The target is a DUF6314 domain-containing protein from Actinocatenispora.

Target sequence: MNDVRYPVPDTLGYLTGRWRLDRRLTDARAGQTGTFTGVGEFVPVPGGLDYAERGELTFGPHRGPAWRRLRYRSDGELVRVEFDDGRFFHDLDLRGGGWSVTHPCRADGYAGEFRVTSADTFVQDWTVTGPAKDLHLLTTFDRA

Starting minibinder sequence: MKATEKQIKEMKEIVKKLPPGNSFKEPGSRWINMEVLESIIKMFNNGDLAAALALIDFFLPEEAAEQIKEILAR

Modelled complex:
Amino acid sequence: MNDVRYPVPDTLGYLTGRWRLDRRLTDARAGQTGTFTGVGEFVPVPGGLDYAERGELTFGPHRGPAWRRLRYRSDGELVRVEFDDGRFFHDLDLRGGGWSVTHPCRADGYAGEFRVTSADTFVQDWTVTGPAKDLHLLTTFDRA
Amino acid sequence: MKATEKQIKEMKEIVKKLPPGNSFKEPGSRWINMEVLESIIKMFNNGDLAAALALIDFFLPEEAAEQIKEILAR
Repeated sequence: MNDVRYPVPDTLGYLTGRWRLDRRLTDARAGQTGTFTGVGEFVPVPGGLDYAERGELTFGPHRGPAWRRLRYRSDGELVRVEFDDGRFFHDLDLRGGGWSVTHPCRADGYAGEFRVTSADTFVQDWTVTGPAKDLHLLTTFDRA
Repeated sequence: MKATEKQIKEMKEIVKKLPPGNSFKEPGSRWINMEVLESIIKMFNNGDLAAALALIDFFLPEEAAEQIKEILAR
């Protein structure tokens, strides 16, 4: 796959700070689409970053607030990304300008693609596949 | 056809017991389940069963989704 990548010197350093988020969600099973528009912030803590996003979620006719928290922790050469309760989600290394991950969750599979496009922009492209799921989530992060 | 007061009360009791949002669709994501239920009831009351079902399936955990569908099918 041929994409222009923007290498960064340090994954945690690159992420640190405040970002505007635009997410588009496609649910192929339901024939529905959704959006999320909000702000995310990576705040330095001992050993890494705490991440929080909040904003407005739409899906079909529903509109309402939504939020998410993740923990980013230095783990040798990589970053360990955890849910807010400390459970492992995936690893991460943005130094080469991109990263691909998977995360199994019961009968479902989550595949994520990270692509750094500039000093101030990166993209997350997630696909969720399972017996009852076929979702695509594309999130653009623009430094605030 | 509109959801009855009894159906609405039962659905609210199910949803009140759920944790905020569900990480099932986007890991770690959360939302206000009662606002989702209000949207579901609105679509059902407007006769848009397809939209109501789409909301149920996207937002609610599988067990709760099945319970809500059964209540609305009465």

All structures and binding outcomes here are computed predictions, and none has been measured.

The first mutant carries G28D. Its predicted affinity for the target is far lower than that of the starting design. Gly28 sits in a binder loop, just grazing the target's Trp67, Arg68, Arg69 and Phe83, and with aspartate there the binder cannot be placed reliably. Nearby arginines might seem to invite an acid, but the loop may need the small size or backbone freedom of glycine.

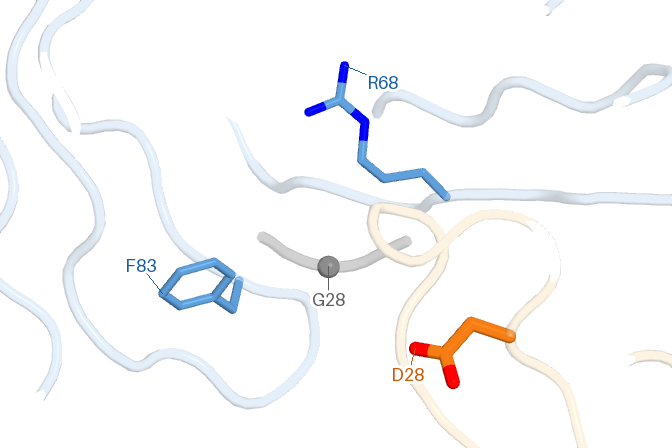
G28D laid onto the starting pose near target Arg68 and Phe83, with the old side chain gray, the new one orange and target residues blue. Here and below, any dashes link polar atoms that lie close in one sampled model; the text follows the consensus of the predictions, so the two can differ.

Under E35S, the interface is expected to become much weaker. Glu35, in the binder's second helix, only brushes target His62, Gly64 and Pro65, and serine no longer reaches the proline. The binder shifts, gaining a contact with target Leu135 but losing others with Phe89, Tyr110 and Leu137. The light contacts of Glu35 itself do not explain so large a loss.

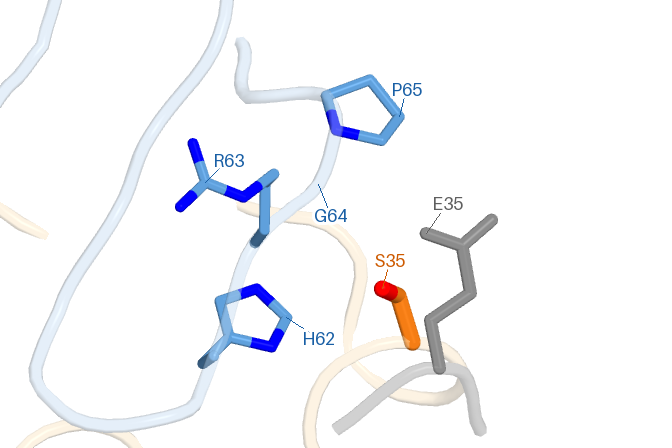
E35S beside target His62, Arg63, Gly64 and Pro65.

F24Y is probably a neutral change for predicted binding. In the binder loop, Phe24 rests against target Lys133 and hydrogen-bonds through its backbone to target Tyr110. Tyrosine makes no lasting contact, which suggests that those interactions contribute little. The starting design remains the best design so far.

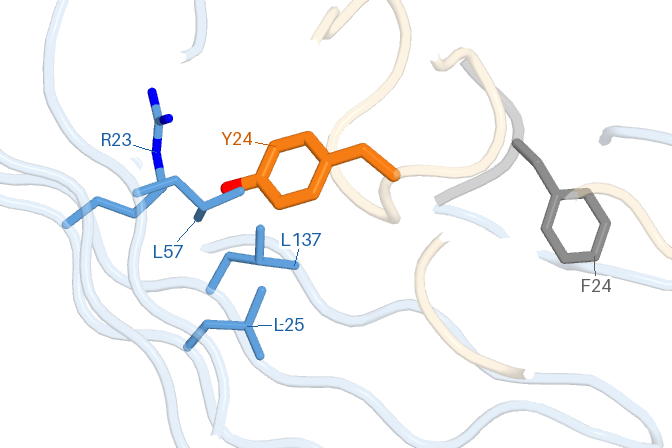
F24Y, with the old binder laid onto the new pose, near target Arg23, Leu25, Leu57 and Leu137.

The computed effect of I32T on binding is strongly negative. The binder's loop residue Ile32 lies against target Pro65 and Trp67, and the threonine mutant has no dependable placement. Threonine keeps the branched shape but is smaller and polar, so it probably covers these two rings poorly.

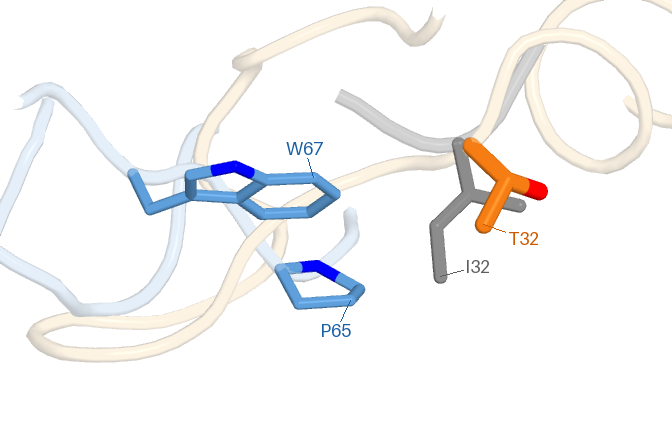
I32T laid onto the starting pose, with target Pro65 and Trp67.

In terms of modelled binding, F58V makes the binder far inferior to the best design so far. Phe58, in the binder's third helix, meets target Leu25 and Phe59. Valine still touches target Phe59 but trades Leu25 for Asp27, a charged partner that is likely a poor match for a nonpolar side chain.

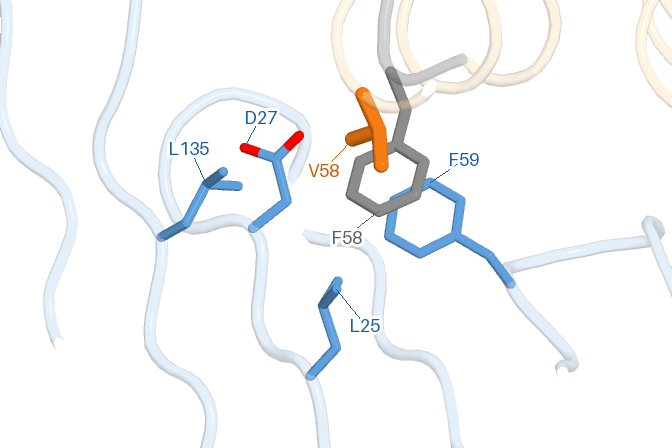
F58V among target Leu25, Asp27, Phe59 and Leu135.

When E26K is introduced, predicted binding is greatly weakened. Glu26 in the binder loop forms a salt bridge with target Arg23 and touches Leu137, though it also lies near the like charge of target Glu53. With lysine, no convincing complex emerges. Replacing attraction to the arginine with repulsion plausibly outweighs any relief near Glu53.

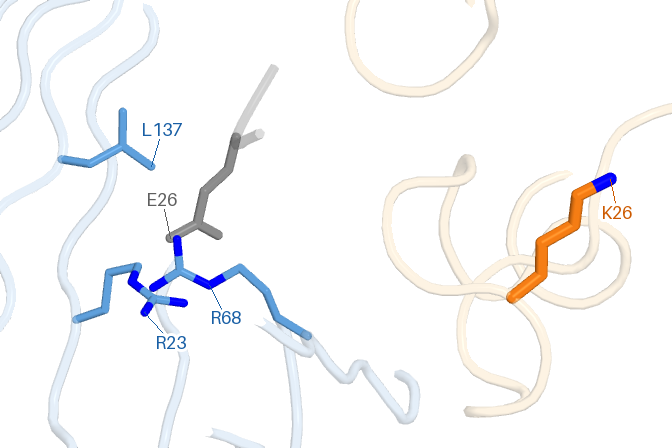
E26K laid onto the starting pose, with target Arg23, Arg68 and Leu137.

The S29D/L55Y/F58M mutant has a far lower predicted affinity than the best design so far. Beforehand, the binder's loop residue Ser29 skims target Trp67 and Arg68, while in the third helix Leu55 covers target Pro61 and His62, and Phe58 covers target Leu25 and Phe59. The mutant cannot be positioned with confidence, and the loss cannot be assigned to any one change.

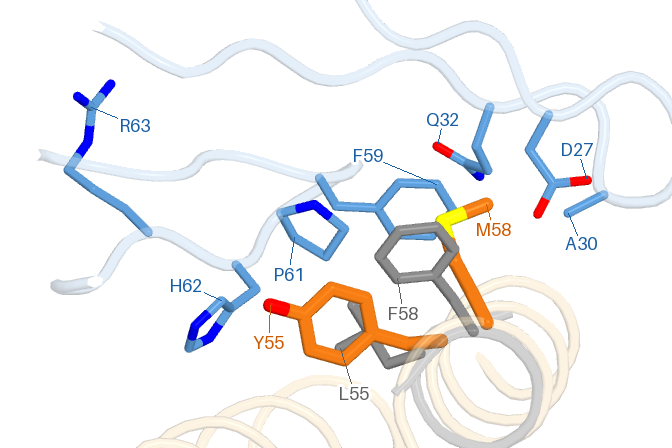
L55Y/F58M laid onto the starting pose, near target Asp27, Gln32, Phe59, Pro61 and His62.

Under S29F, the modelled interface becomes stronger. Where serine hardly reaches the target, phenylalanine settles against its Arg23, Phe36, Leu57, Ala66 and Arg68. The ring probably fills an unoccupied space, burying nonpolar surface and lying along the arginine side chains. S29F is carried forward into the best design so far.

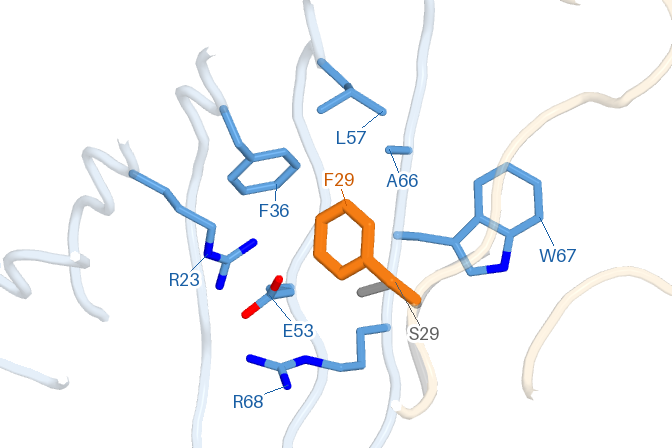
S29F among target Arg23, Phe36, Leu57, Ala66 and Arg68.

F58L, made on this new background, is predicted to give a much worse binder. Both the old phenylalanine and the new leucine contact target Phe59, so the contacts alone do not explain the drop. Together with the valine result, it suggests that binder position 58 benefits from a broad aromatic ring.

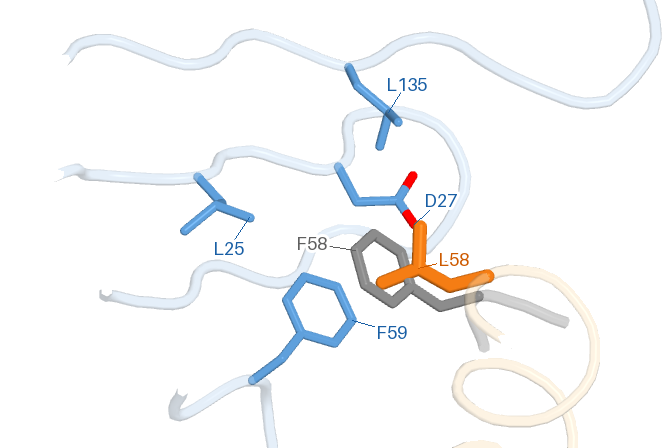
F58L with target Leu25, Asp27, Phe59 and Leu135.

The expected effect of P27A/A54L/F58I on binding is negative. Pro27 in the binder loop nestles against target Phe83, Phe89 and Tyr110, and alanine exchanges these contacts for a backbone hydrogen bond to target Arg68. In the third helix, Leu54 retains alanine's contact with target Gln32, while Ile58 keeps target Phe59 and adds Asp27. Losing either the proline or the aromatic ring could be costly, but this mutant does not separate them.

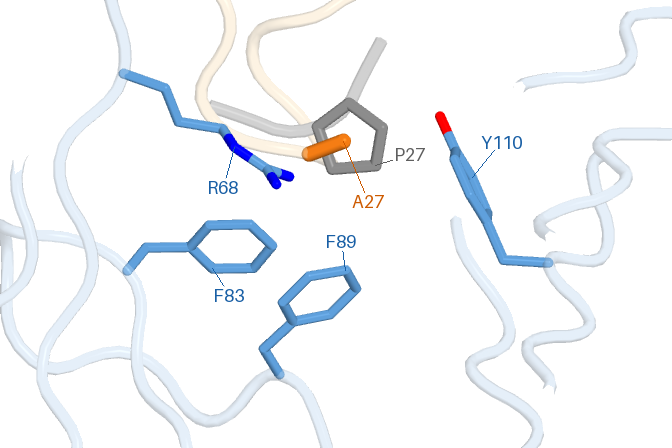
P27A with target Arg68, Phe83, Phe89 and Tyr110.

For predicted binding, E26W/F29W/W31L leaves the binder inferior to the best design so far. In the binder loop, Trp26 keeps touching target Leu137 but cannot form the salt bridge to Arg23, and Leu31 gives up tryptophan's contact with target Leu57. Binder Glu35 also comes away from target Pro65. Meanwhile, binder Trp29 adds target Leu25, Trp67 and a hydrogen bond to Glu53. Richer contacts at one position evidently need not make a better design overall.

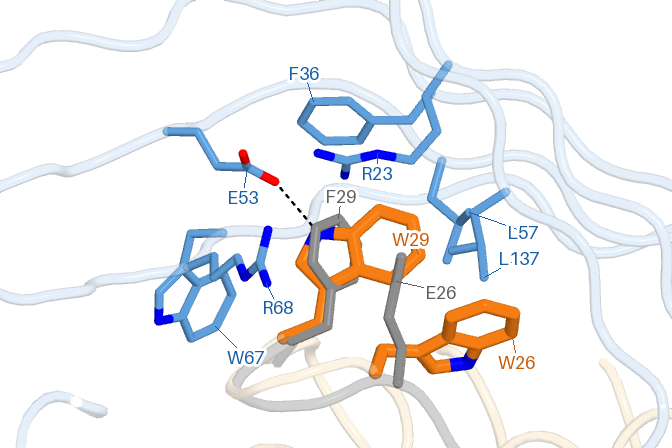
E26W/F29W among target Arg23, Phe36, Glu53, Leu57, Trp67, Arg68 and Leu137.

When F29D is introduced, computed binding is sharply weakened. Aspartate loses the ring's contacts and merely grazes target Trp67. The binder moves, and despite new contacts with target Pro65 and Leu135, its Arg30 loses both packing and a backbone hydrogen bond with Trp67. Although arginines flank this site, it appears to reward nonpolar bulk over negative charge.

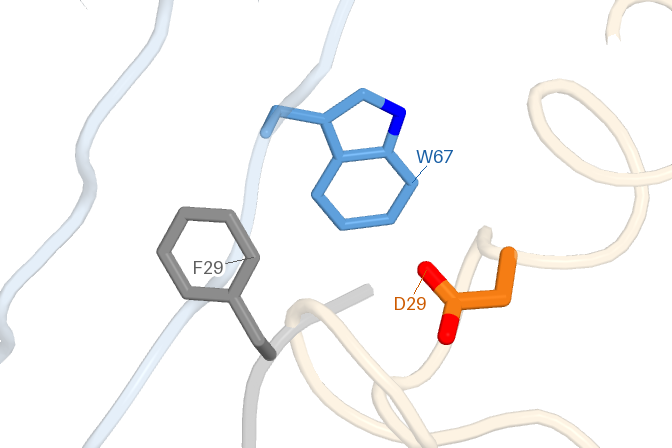
F29D near target Trp67, with the old binder laid onto the new pose.

The modelled affinity of the R30P mutant is far below that of the best design so far. Arg30 in the binder loop lies against target Trp67, pairs with it backbone to backbone, and forms a salt bridge with target Asp84. Proline keeps only a faint touch on Trp67. The binder shifts, so that its Trp31 meets that residue while its Ile32 leaves both Trp67 and Pro65. Proline has no amide hydrogen and restricts the backbone, either of which could break the pairing.

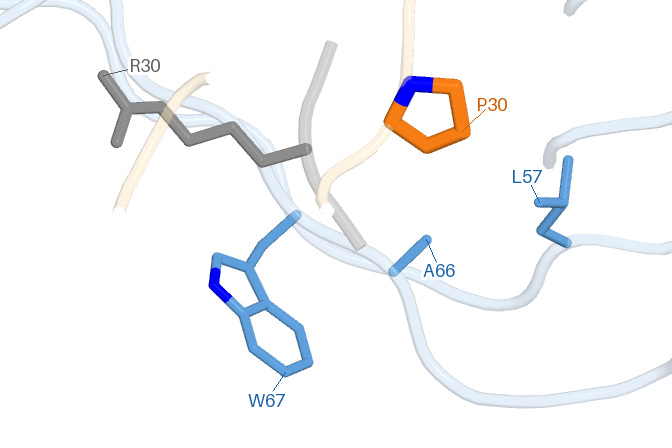
R30P near target Leu57, Ala66 and Trp67, with the old binder laid onto the new pose.

Under F59I, the interface is predicted to become much weaker. The binder's Phe59, in the third helix, sits against target Leu57, Phe59 and His62, and with isoleucine no reliable bound arrangement is found. A shorter, branched side chain probably cannot span this patch as a flat ring does.

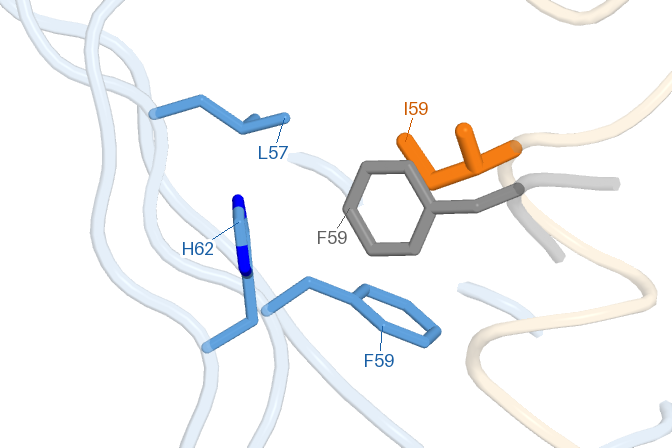
F59I facing target Leu57, Phe59 and His62.

W31V is probably neutral for computed binding. The binder's loop residue Trp31 leans on target Leu57, whereas valine only skims Leu57, Pro65, Ala66 and Trp67. Binder Glu35 also loses its packing against Pro65. Neither contact seems essential, but the change offers no gain and is not kept.

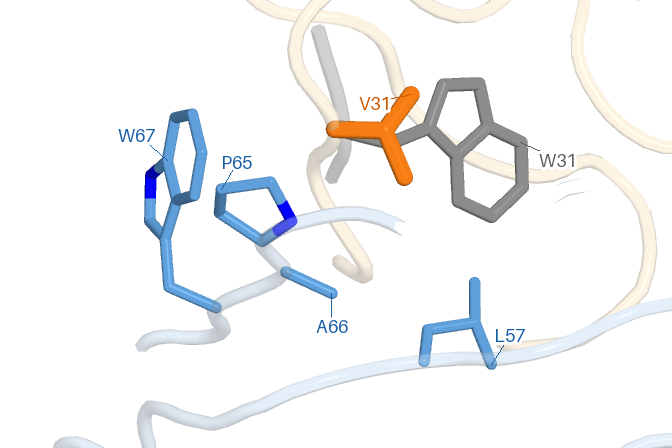
W31V with target Leu57, Pro65, Ala66 and Trp67.

The predicted effect of R30K on binding is positive. Lysine preserves the backbone hydrogen bond and packing with target Trp67 while losing the salt bridge to Asp84, and binder Phe58 gains a contact with target Leu135. That contact may contribute, though the cause of the gain is uncertain. Read alongside the proline result, this suggests that Trp67 matters more than the salt bridge. R30K joins S29F in the best design so far.

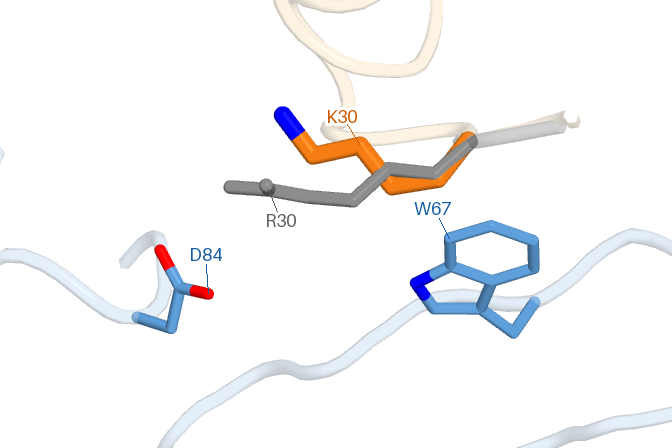
R30K with target Trp67 and Asp84.

In terms of expected binding, F24E/K25Q/M43A makes the binder superior to the best design so far. Going in, the binder's Phe24 only brushes target Tyr110, Lys133 and Leu135, and its Lys25 has no persistent partner. Afterward, Glu24 lightly touches target Cys105 and Arg106, and Gln25 grazes target Tyr110 and Lys133. In the second helix, Ala43 retains little of methionine's contact with target Pro61. Binder Glu26 gains a hydrogen bond to target His103. A more negative loop may suit the basic residues nearby, but no single change can take the credit. All three are carried forward.

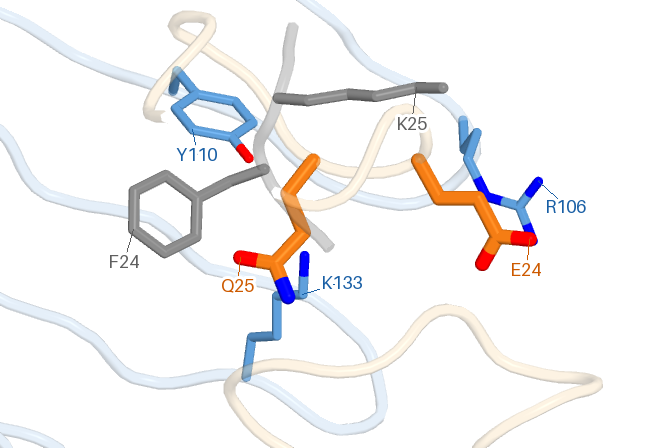
F24E/K25Q near target Arg106, Tyr110 and Lys133, with the old binder laid onto the new pose.

When E26A/F29I/K30L is introduced, modelled binding is severely weakened. By now, binder Glu26 forms a salt bridge with target Arg87, hydrogen-bonds to His103 and, through its backbone, to Tyr110, and rests on Phe83 and Cys105. Alanine keeps only a trace of the Cys105 contact. Binder Ile29 holds target Leu137 but loses Arg23 and Arg68, while binder Leu30 leaves target Trp67 for Leu57. The binder slides into new contacts with target Arg69, Arg87 and His103, as its Ile32 and Ala54 lose their partners. Several likely anchors disappear together, so their shares of the loss are unknown.

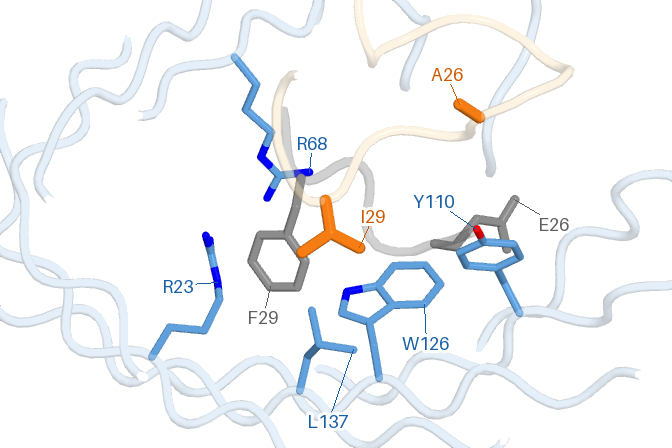
E26A/F29I near target Arg23, Arg68, Tyr110, Trp126 and Leu137, with the old binder laid onto the new pose.

The best design overall carries F24E/K25Q/S29F/R30K/M43A. It is predicted to bind far better than the starting design, and its interface is modelled with confidence.

Final sequence: MKATEKQIKEMKEIVKKLPPGNSEQEPGFKWINMEVLESIIKAFNNGDLAAALALIDFFLPEEAAEQIKEILAR

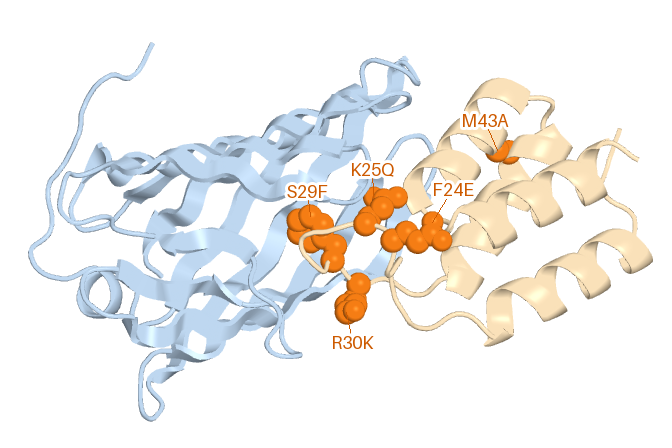
The whole final complex, with the target pale blue, the binder pale orange and side chains that differ from the start as orange spheres.

The predictions favor a binder that covers this target's strands with a closely fitted loop and nonpolar helical side chains. In the binder loop, they favor phenylalanine at 29 against target Arg23, Arg68 and Leu137, lysine at 30 with its backbone paired to target Trp67, and isoleucine at 32 over target Pro65 and Trp67. They also favor keeping glycine at 28 and glutamate at 26, which ends up beside target Arg87 and His103. Support for binder Pro27, Leu55 and the Glu24, Gln25 and Ala43 set comes only from combined changes.

On the binder's helices, the predictions favor aromatic rings at 58 and 59, around the target's own Phe59, and glutamate over serine at 35. Binder positions 24 and 31 appear to tolerate substitution. The changes to avoid are aspartate at 28 or 29, a positive charge at 26, proline at 30, a small polar residue at 32, and smaller aliphatic side chains at 58 or 59.